The target is an SRPBCC family protein from Georgenia.

Target sequence: MRRALPVPAAAAFGLLTDLAGHHRWIPLTRTDAPPAPPRPGDLLTAVTAGVLPDRMVVTEVRAPAGDTAGVLRVRKEGPLLLGPVTIAVEPAGHDRCTVRWTEEVWLRGPLPRPLTRLLLAPTLEAMTAVALRWVARHLDERRAG

Starting minibinder sequence: PSRREALEAHMRRMRARFDILFDALAAARPRISDEDLRLFRAFVVVLLNFSYIDLMEDLGDGDDEDELEAEGERFAEEVLDDFDRRLN

All structures and changes in binding described here are computational predictions, and none has been confirmed by measurement.

## Variant 1: Arg17His and Asp54Trp

For Arg17His with Asp54Trp, predicted binding is about level with that of the starting design. In binder helix 1, Arg17 lies against target Leu119 and Pro122, whereas histidine only grazes Leu119. In helix 2, Trp54 gives up the aspartate's salt bridge to target Arg133 but adds Ala129 to its contacts with Ala126 and Val130. The added packing may offset the losses, although the replacements cannot be judged separately. The starting sequence remains the working design.

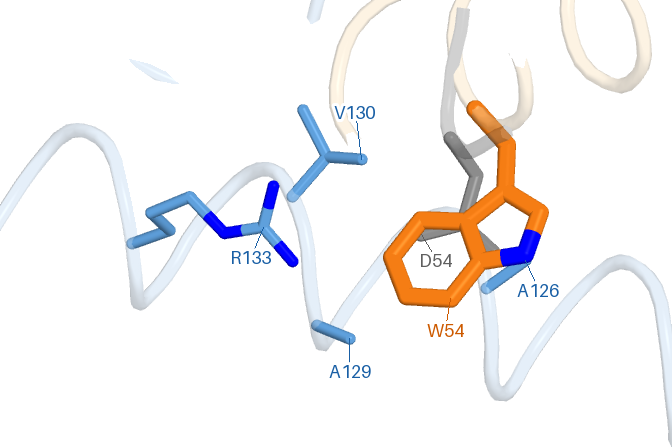
Asp54Trp, with the old side chain in gray, the new in orange, and target Ala126, Ala129, Val130 and Arg133 in blue. Dashes in these pictures mark polar contacts in a single prediction; the discussion ignores those that don't recur across predictions.

## Variant 2: Ser51Thr and Asp58Arg

In predicted binding, the variant carrying Ser51Thr and Asp58Arg far outperforms the working design. Both positions lie in helix 2. Ser51 only brushes target Thr123, while threonine, with its extra methyl group, rests on Pro122. Target Thr123 gains contact with binder Phe43 and loses it with Leu47. Arg58 replaces a marginal contact with target Arg133 by a normally unfavorable pairing of positive charges, so the contacts do not readily explain a gain this large. Both replacements are carried forward, and neither can be credited alone.

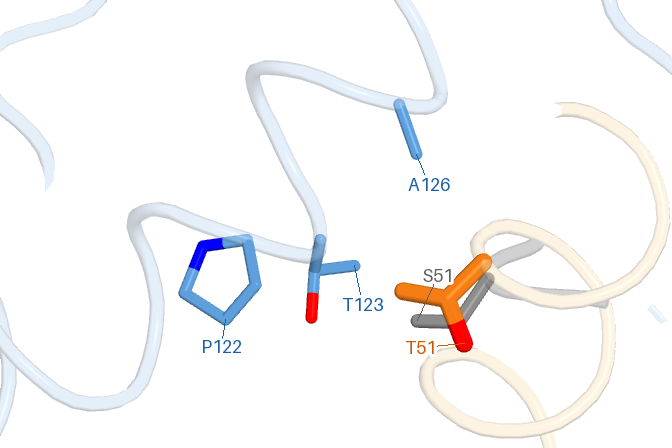
Ser51Thr with target Pro122, Thr123 and Ala126.

## Variant 3: His10Trp

His10Trp is predicted to leave the binder holding the target about as tightly as before. Neither side chain at this helix 1 position makes a lasting contact with the target, which probably accounts for the result. His10 is retained.

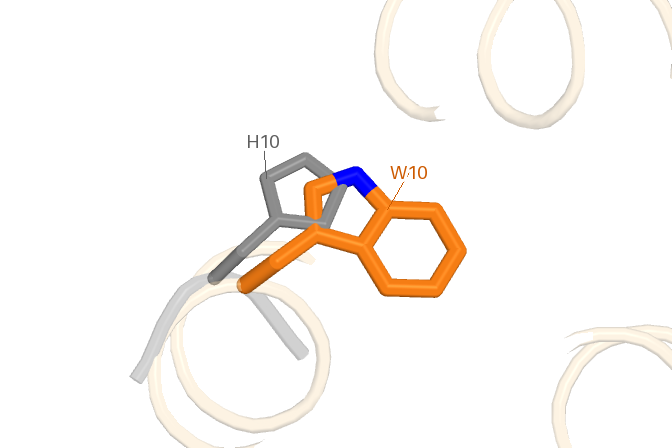
His10Trp, with no target residue near enough to be drawn.

## Variant 4: Ala42Gly

Swapping in Ala42Gly is expected to give a stronger binder. Ala42, in helix 2, sits against target Val51 and Leu52, which glycine scarcely reaches, while binder Leu47 regains contact with target Thr123. Glycine usually costs helix stability, but removing the methyl group may let this helix settle better against the target strand. Gly42 joins the working design.

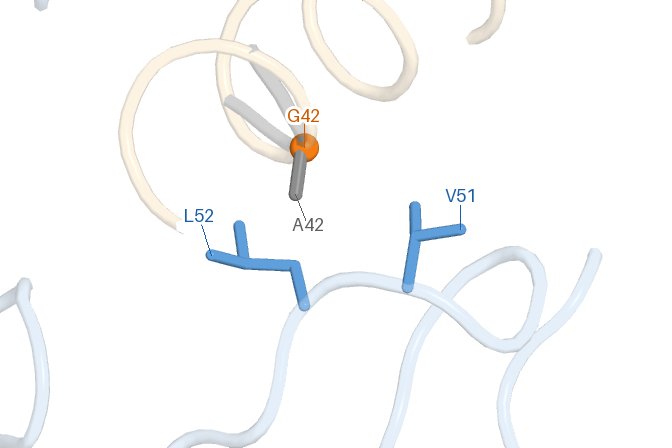
Ala42Gly beside target Val51 and Leu52.

## Variant 5: Asn49Ala

If the binder acquires Asn49Ala, the complex is predicted to be about as stable as before. Shortening this helix 2 side chain removes most of its contact with target Leu28, and binder Phe43 parts from target Thr123. Neither contact appears essential. Asn49 stays.

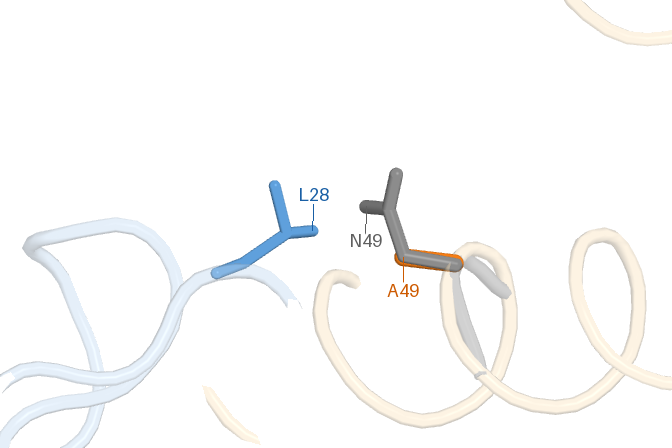
Asn49Ala next to target Leu28.

## Variant 6: Glu57Leu

For Glu57Leu, predicted binding is sharply down. Glu57, in helix 2, lies against target Arg133 and Trp134, forming a salt bridge with the first and a hydrogen bond with the second. Leucine touches target Val130 and Arg133 but can form neither bond, and binder Asp54 also loses its bridge to Arg133. This patch seems to need a polar, preferably acidic, partner. Glu57 is kept.

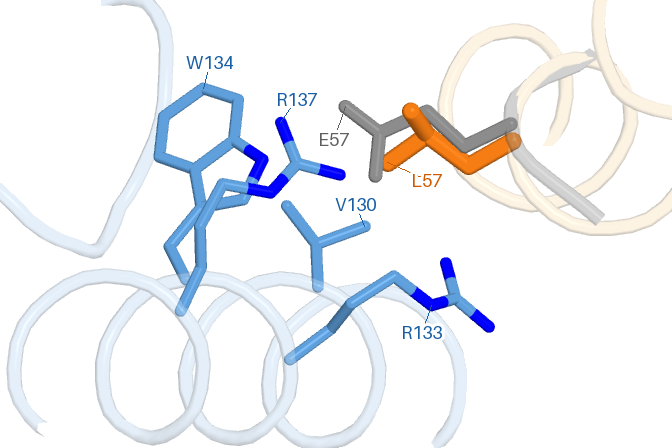
Glu57Leu among target Val130, Arg133, Trp134 and Arg137.

## Variant 7: Ile20Trp and Leu21Phe

The variant with Ile20Trp and Leu21Phe falls far short of the working design in computed binding. In helix 1, Ile20 lightly touches target Leu115 and Leu119, and Leu21 rests on Leu119. The variant cannot be placed reliably on the target, so its contacts are unknown. One or both aromatic rings may be too bulky for this aliphatic surface. Neither is adopted.

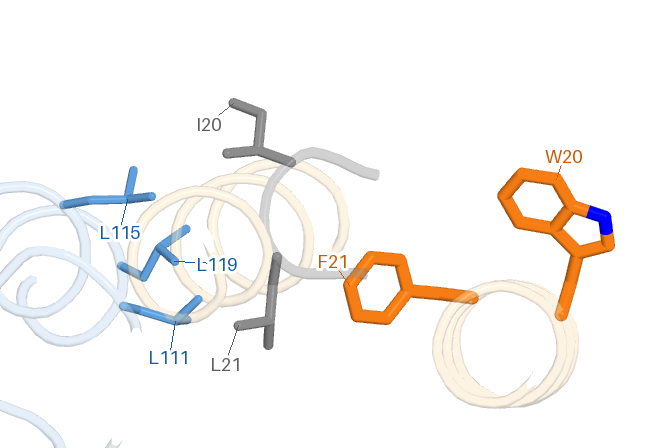
Ile20Trp and Leu21Phe laid onto the working design's pose, with target Leu111, Leu115 and Leu119.

## Variant 8: Arg17Met and Leu25Lys

Together, Arg17Met and Leu25Lys are predicted to leave the binder attached much less tightly. In helix 1 of the working design, Arg17 meets target Pro122 and Leu25 meets target Leu111. The variant yields no dependable bound structure. A charged lysine facing a hydrophobic leucine is a plausible cause, although neither replacement is tested alone. Both are set aside.

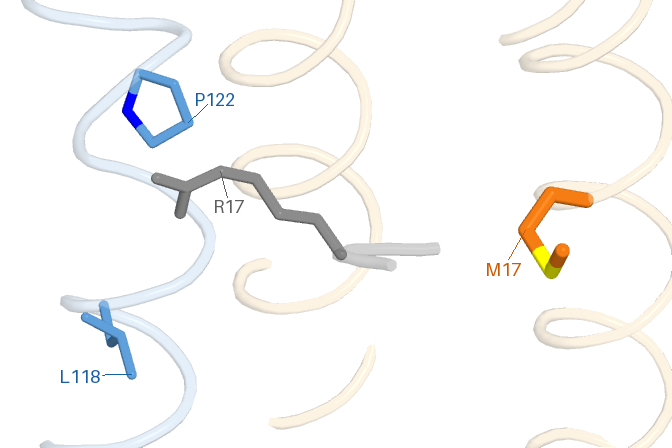
Arg17Met superimposed on the working design's pose, with target Leu118 and Pro122.

## Variant 9: Phe50Gly

Introducing Phe50Gly is expected to make a far weaker binder. From helix 2, Phe50 spans target Ile26, Pro27, Thr48 and Met127, reaching a loop, a strand and a helix at once. With glycine, the binder's position becomes uncertain. Removing the ring probably empties a largely hydrophobic site and may also loosen the binder helix. Phe50 is retained.

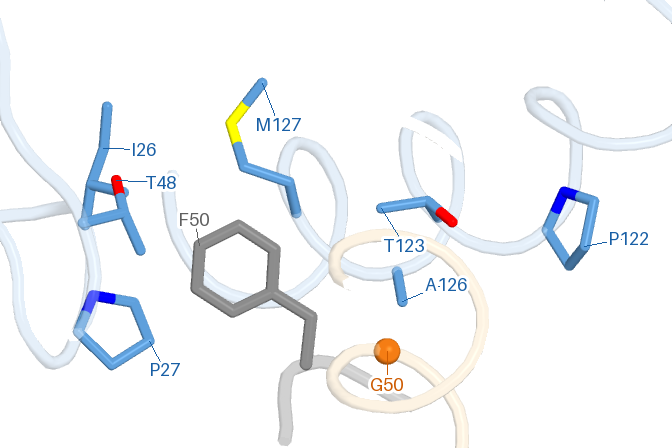
Phe50Gly laid onto the working design's pose, with target residues including Ile26, Pro27, Thr48 and Met127.

## Variant 10: Asp54Val

With Asp54Val in the binder, the modelled complex is less stable. Valine keeps the contacts with target Ala126 and Val130 and adds Met127, but cannot pair with Arg133. Nearby packing shifts too, with binder Thr51 leaving target Pro122. The added hydrophobic contact apparently fails to repay these losses in this design, and Asp54 stays.

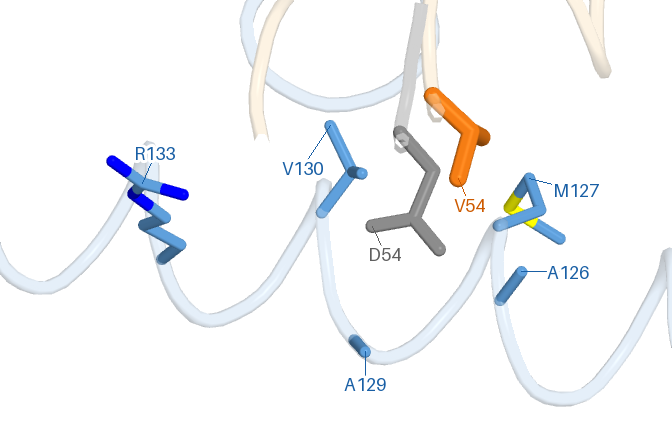
Asp54Val with target Ala126, Met127, Ala129, Val130 and Arg133.

## Variant 11: Asp54Tyr

The prediction for Asp54Tyr is a large drop in binding. Tyrosine covers target Ala126, Ala129 and Val130 at the expense of the Arg133 salt bridge. As with valine, binder Phe43 and Ile53 lose target Thr123 and Val130, respectively. Tryptophan makes the same contacts as tyrosine without a net penalty in variant 1, so the missing bridge is unlikely to be the whole explanation. The disturbed neighbors or the different sequence background, now including Arg58, may matter. Asp54 is again kept.

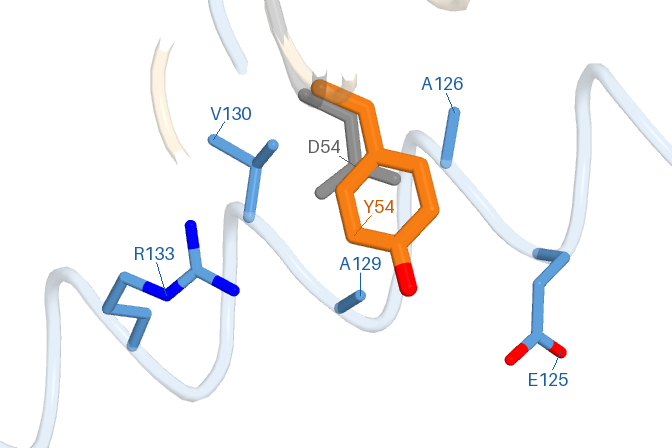
Asp54Tyr with target Glu125, Ala126, Ala129, Val130 and Arg133.

## Variant 12: Leu39Arg

The Leu39Arg variant underperforms the working design in predicted binding. Leu39, early in helix 2, nestles against target Pro53, Pro79 and Leu80. Arginine loses Pro53 and brings its positive charge near target Arg108, so poorer packing and repulsion may both contribute. Leu39 remains.

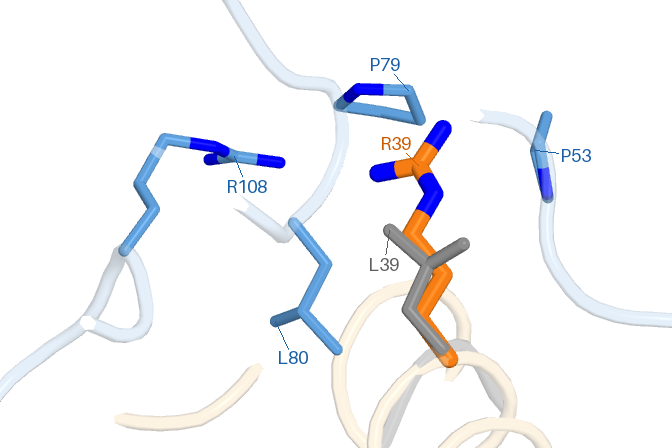
Leu39Arg near target Pro53, Pro79, Leu80 and Arg108.

## Variant 13: Leu47Ser

Leu47Ser is predicted to leave the binder gripping the target more tightly. Leu47, in helix 2, offers target Thr123 only nonpolar contact. Serine stays in touch and adds a hydrogen bond, although binder Thr51 loses target Pro122. Giving the threonine a polar partner is the likely benefit. Ser47 enters the working design.

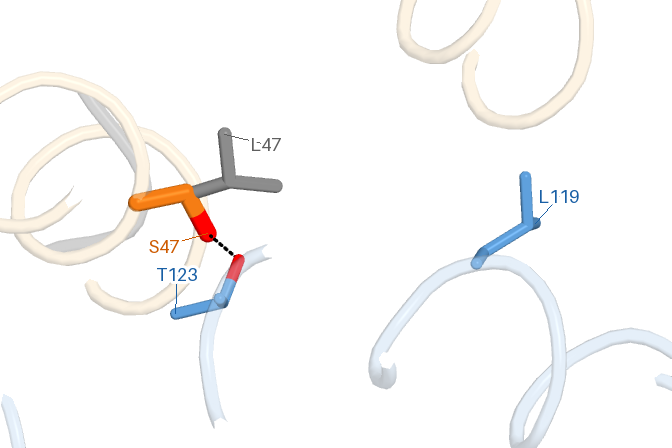
Leu47Ser beside target Leu119 and Thr123.

## Variant 14: Val46Thr

Swapping in Val46Thr is expected to give a roughly equivalent binder. Threonine has nearly the same branched shape as valine and preserves this helix 2 position's contacts with target Thr48 and Leu52. The site seems to tolerate a hydroxyl group without profiting from it. Val46 is retained.

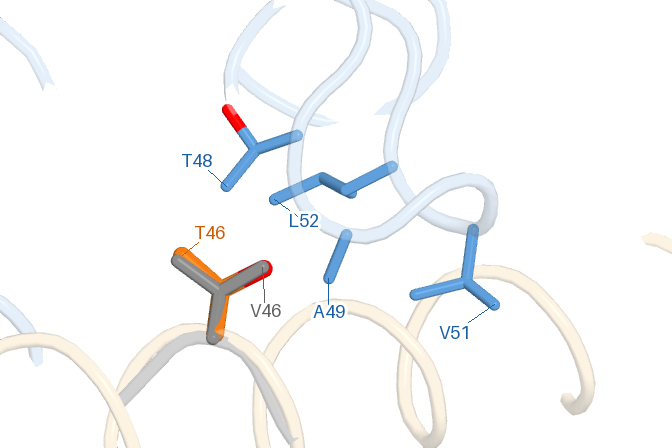
Val46Thr with target Thr48, Ala49, Val51 and Leu52.

## Variant 15: Ser47Pro

If the binder takes on Ser47Pro, the computed complex is far less stable. Proline still touches target Thr123 but forms no hydrogen bond to it, and binder Phe43 and Val45 lose target Thr123 and Val51, respectively. Because proline lacks a backbone amide hydrogen, it probably also distorts helix 2 in the middle of the interface. Ser47 stays.

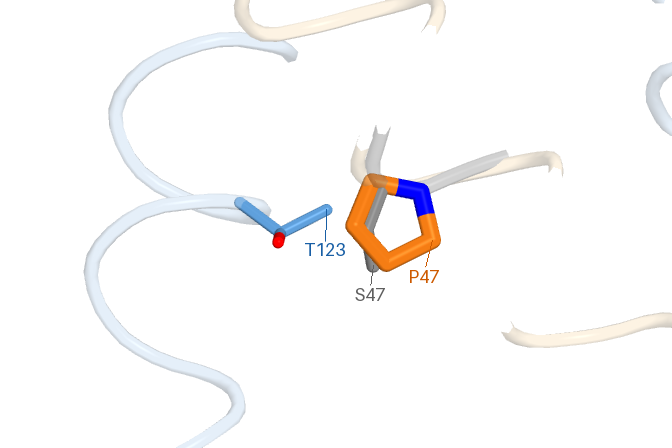
Ser47Pro next to target Thr123.

## Variant 16: Phe40Val

For Phe40Val, predicted binding is essentially flat. Phe40, in helix 2, reaches target Leu80 and Leu107, and valine keeps only Leu80. Among other shifts, binder Phe43 trades target Leu107 for Leu52 and Leu81, and binder Val46 gains target Met127. This repacking may compensate for the smaller side chain. Phe40 is kept.

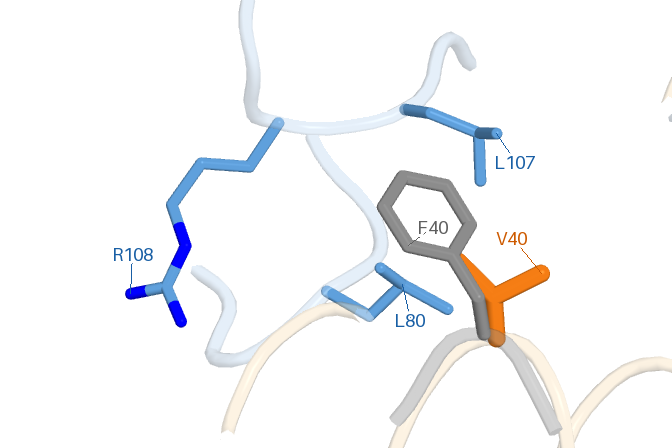
Phe40Val with target Leu80, Leu107 and Arg108.

## Variant 17: Arg17Glu

The Arg17Glu variant parallels the working design in predicted binding. Glutamate loses the arginine's contact with target Pro122 and only skims Leu118 and Leu119. Tolerance of a charge reversal suggests that this helix 1 position contributes little, which agrees with variant 1 and points indirectly to Leu25Lys in variant 8. The replacement is not carried forward.

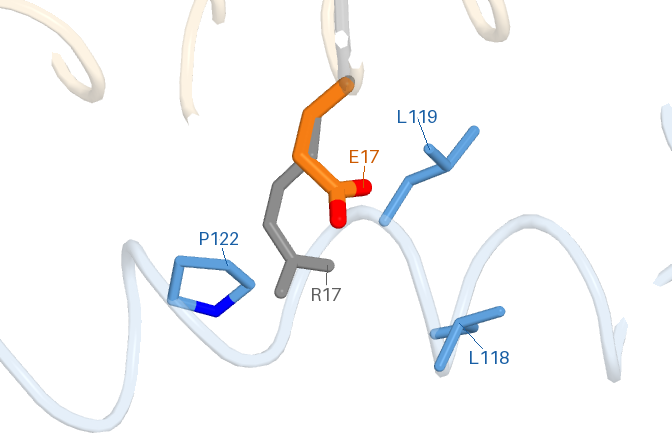
Arg17Glu near target Leu118, Leu119 and Pro122.

## Final design and target preferences

The best design of the series carries Ala42Gly, Leu47Ser, Ser51Thr and Asp58Arg. Its interface is modelled with confidence, and its predicted binding is far better than that of the starting design.

Final sequence: PSRREALEAHMRRMRARFDILFDALAAARPRISDEDLRLFRGFVVVSLNFTYIDLMERLGDGDDEDELEAEGERFAEEVLDDFDRRLN

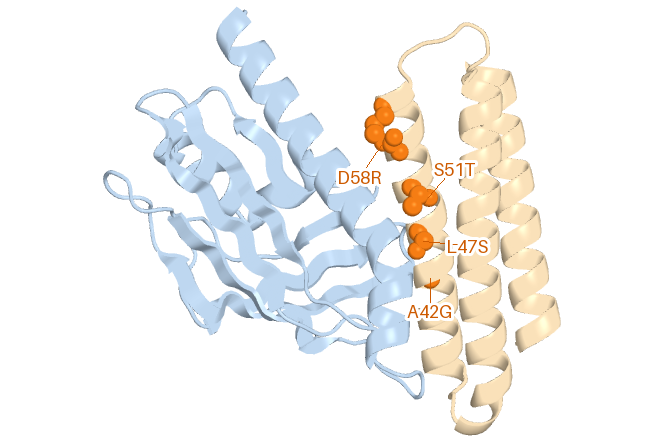
The final complex, with the target in pale blue, the binder in pale orange and the side chains that differ from the start as orange spheres.

The predictions favor a largely hydrophobic binding face with a few well-placed polar groups. On binder helix 2, they favor a large nonpolar residue such as Phe50 against target Ile26, Pro27, Thr48 and Met127, and Leu39 against target Pro53, Pro79 and Leu80. Small residues are preferred in between: Gly42 opposite target Val51 and Leu52, and Ser47 as a hydrogen-bond partner for target Thr123. Acidic Asp54 and Glu57 suit target Arg133, with Glu57 also bonding to Trp134. Binder Thr51 and Arg58 are supported only as a pair. On helix 1, paired replacements suggest keeping aliphatic residues at positions 20, 21 and 25, facing target Leu119 and Leu111.

Binder positions 10, 17, 40, 46 and 49 tolerate the single replacements examined, without predicted gain. The predictions argue against removing the ring at 50, replacing the acids at 54 or 57 with hydrophobic residues, or placing arginine at 39 or proline at 47. They also disfavor aromatic bulk at 20 and 21 together and, less directly, lysine at 25.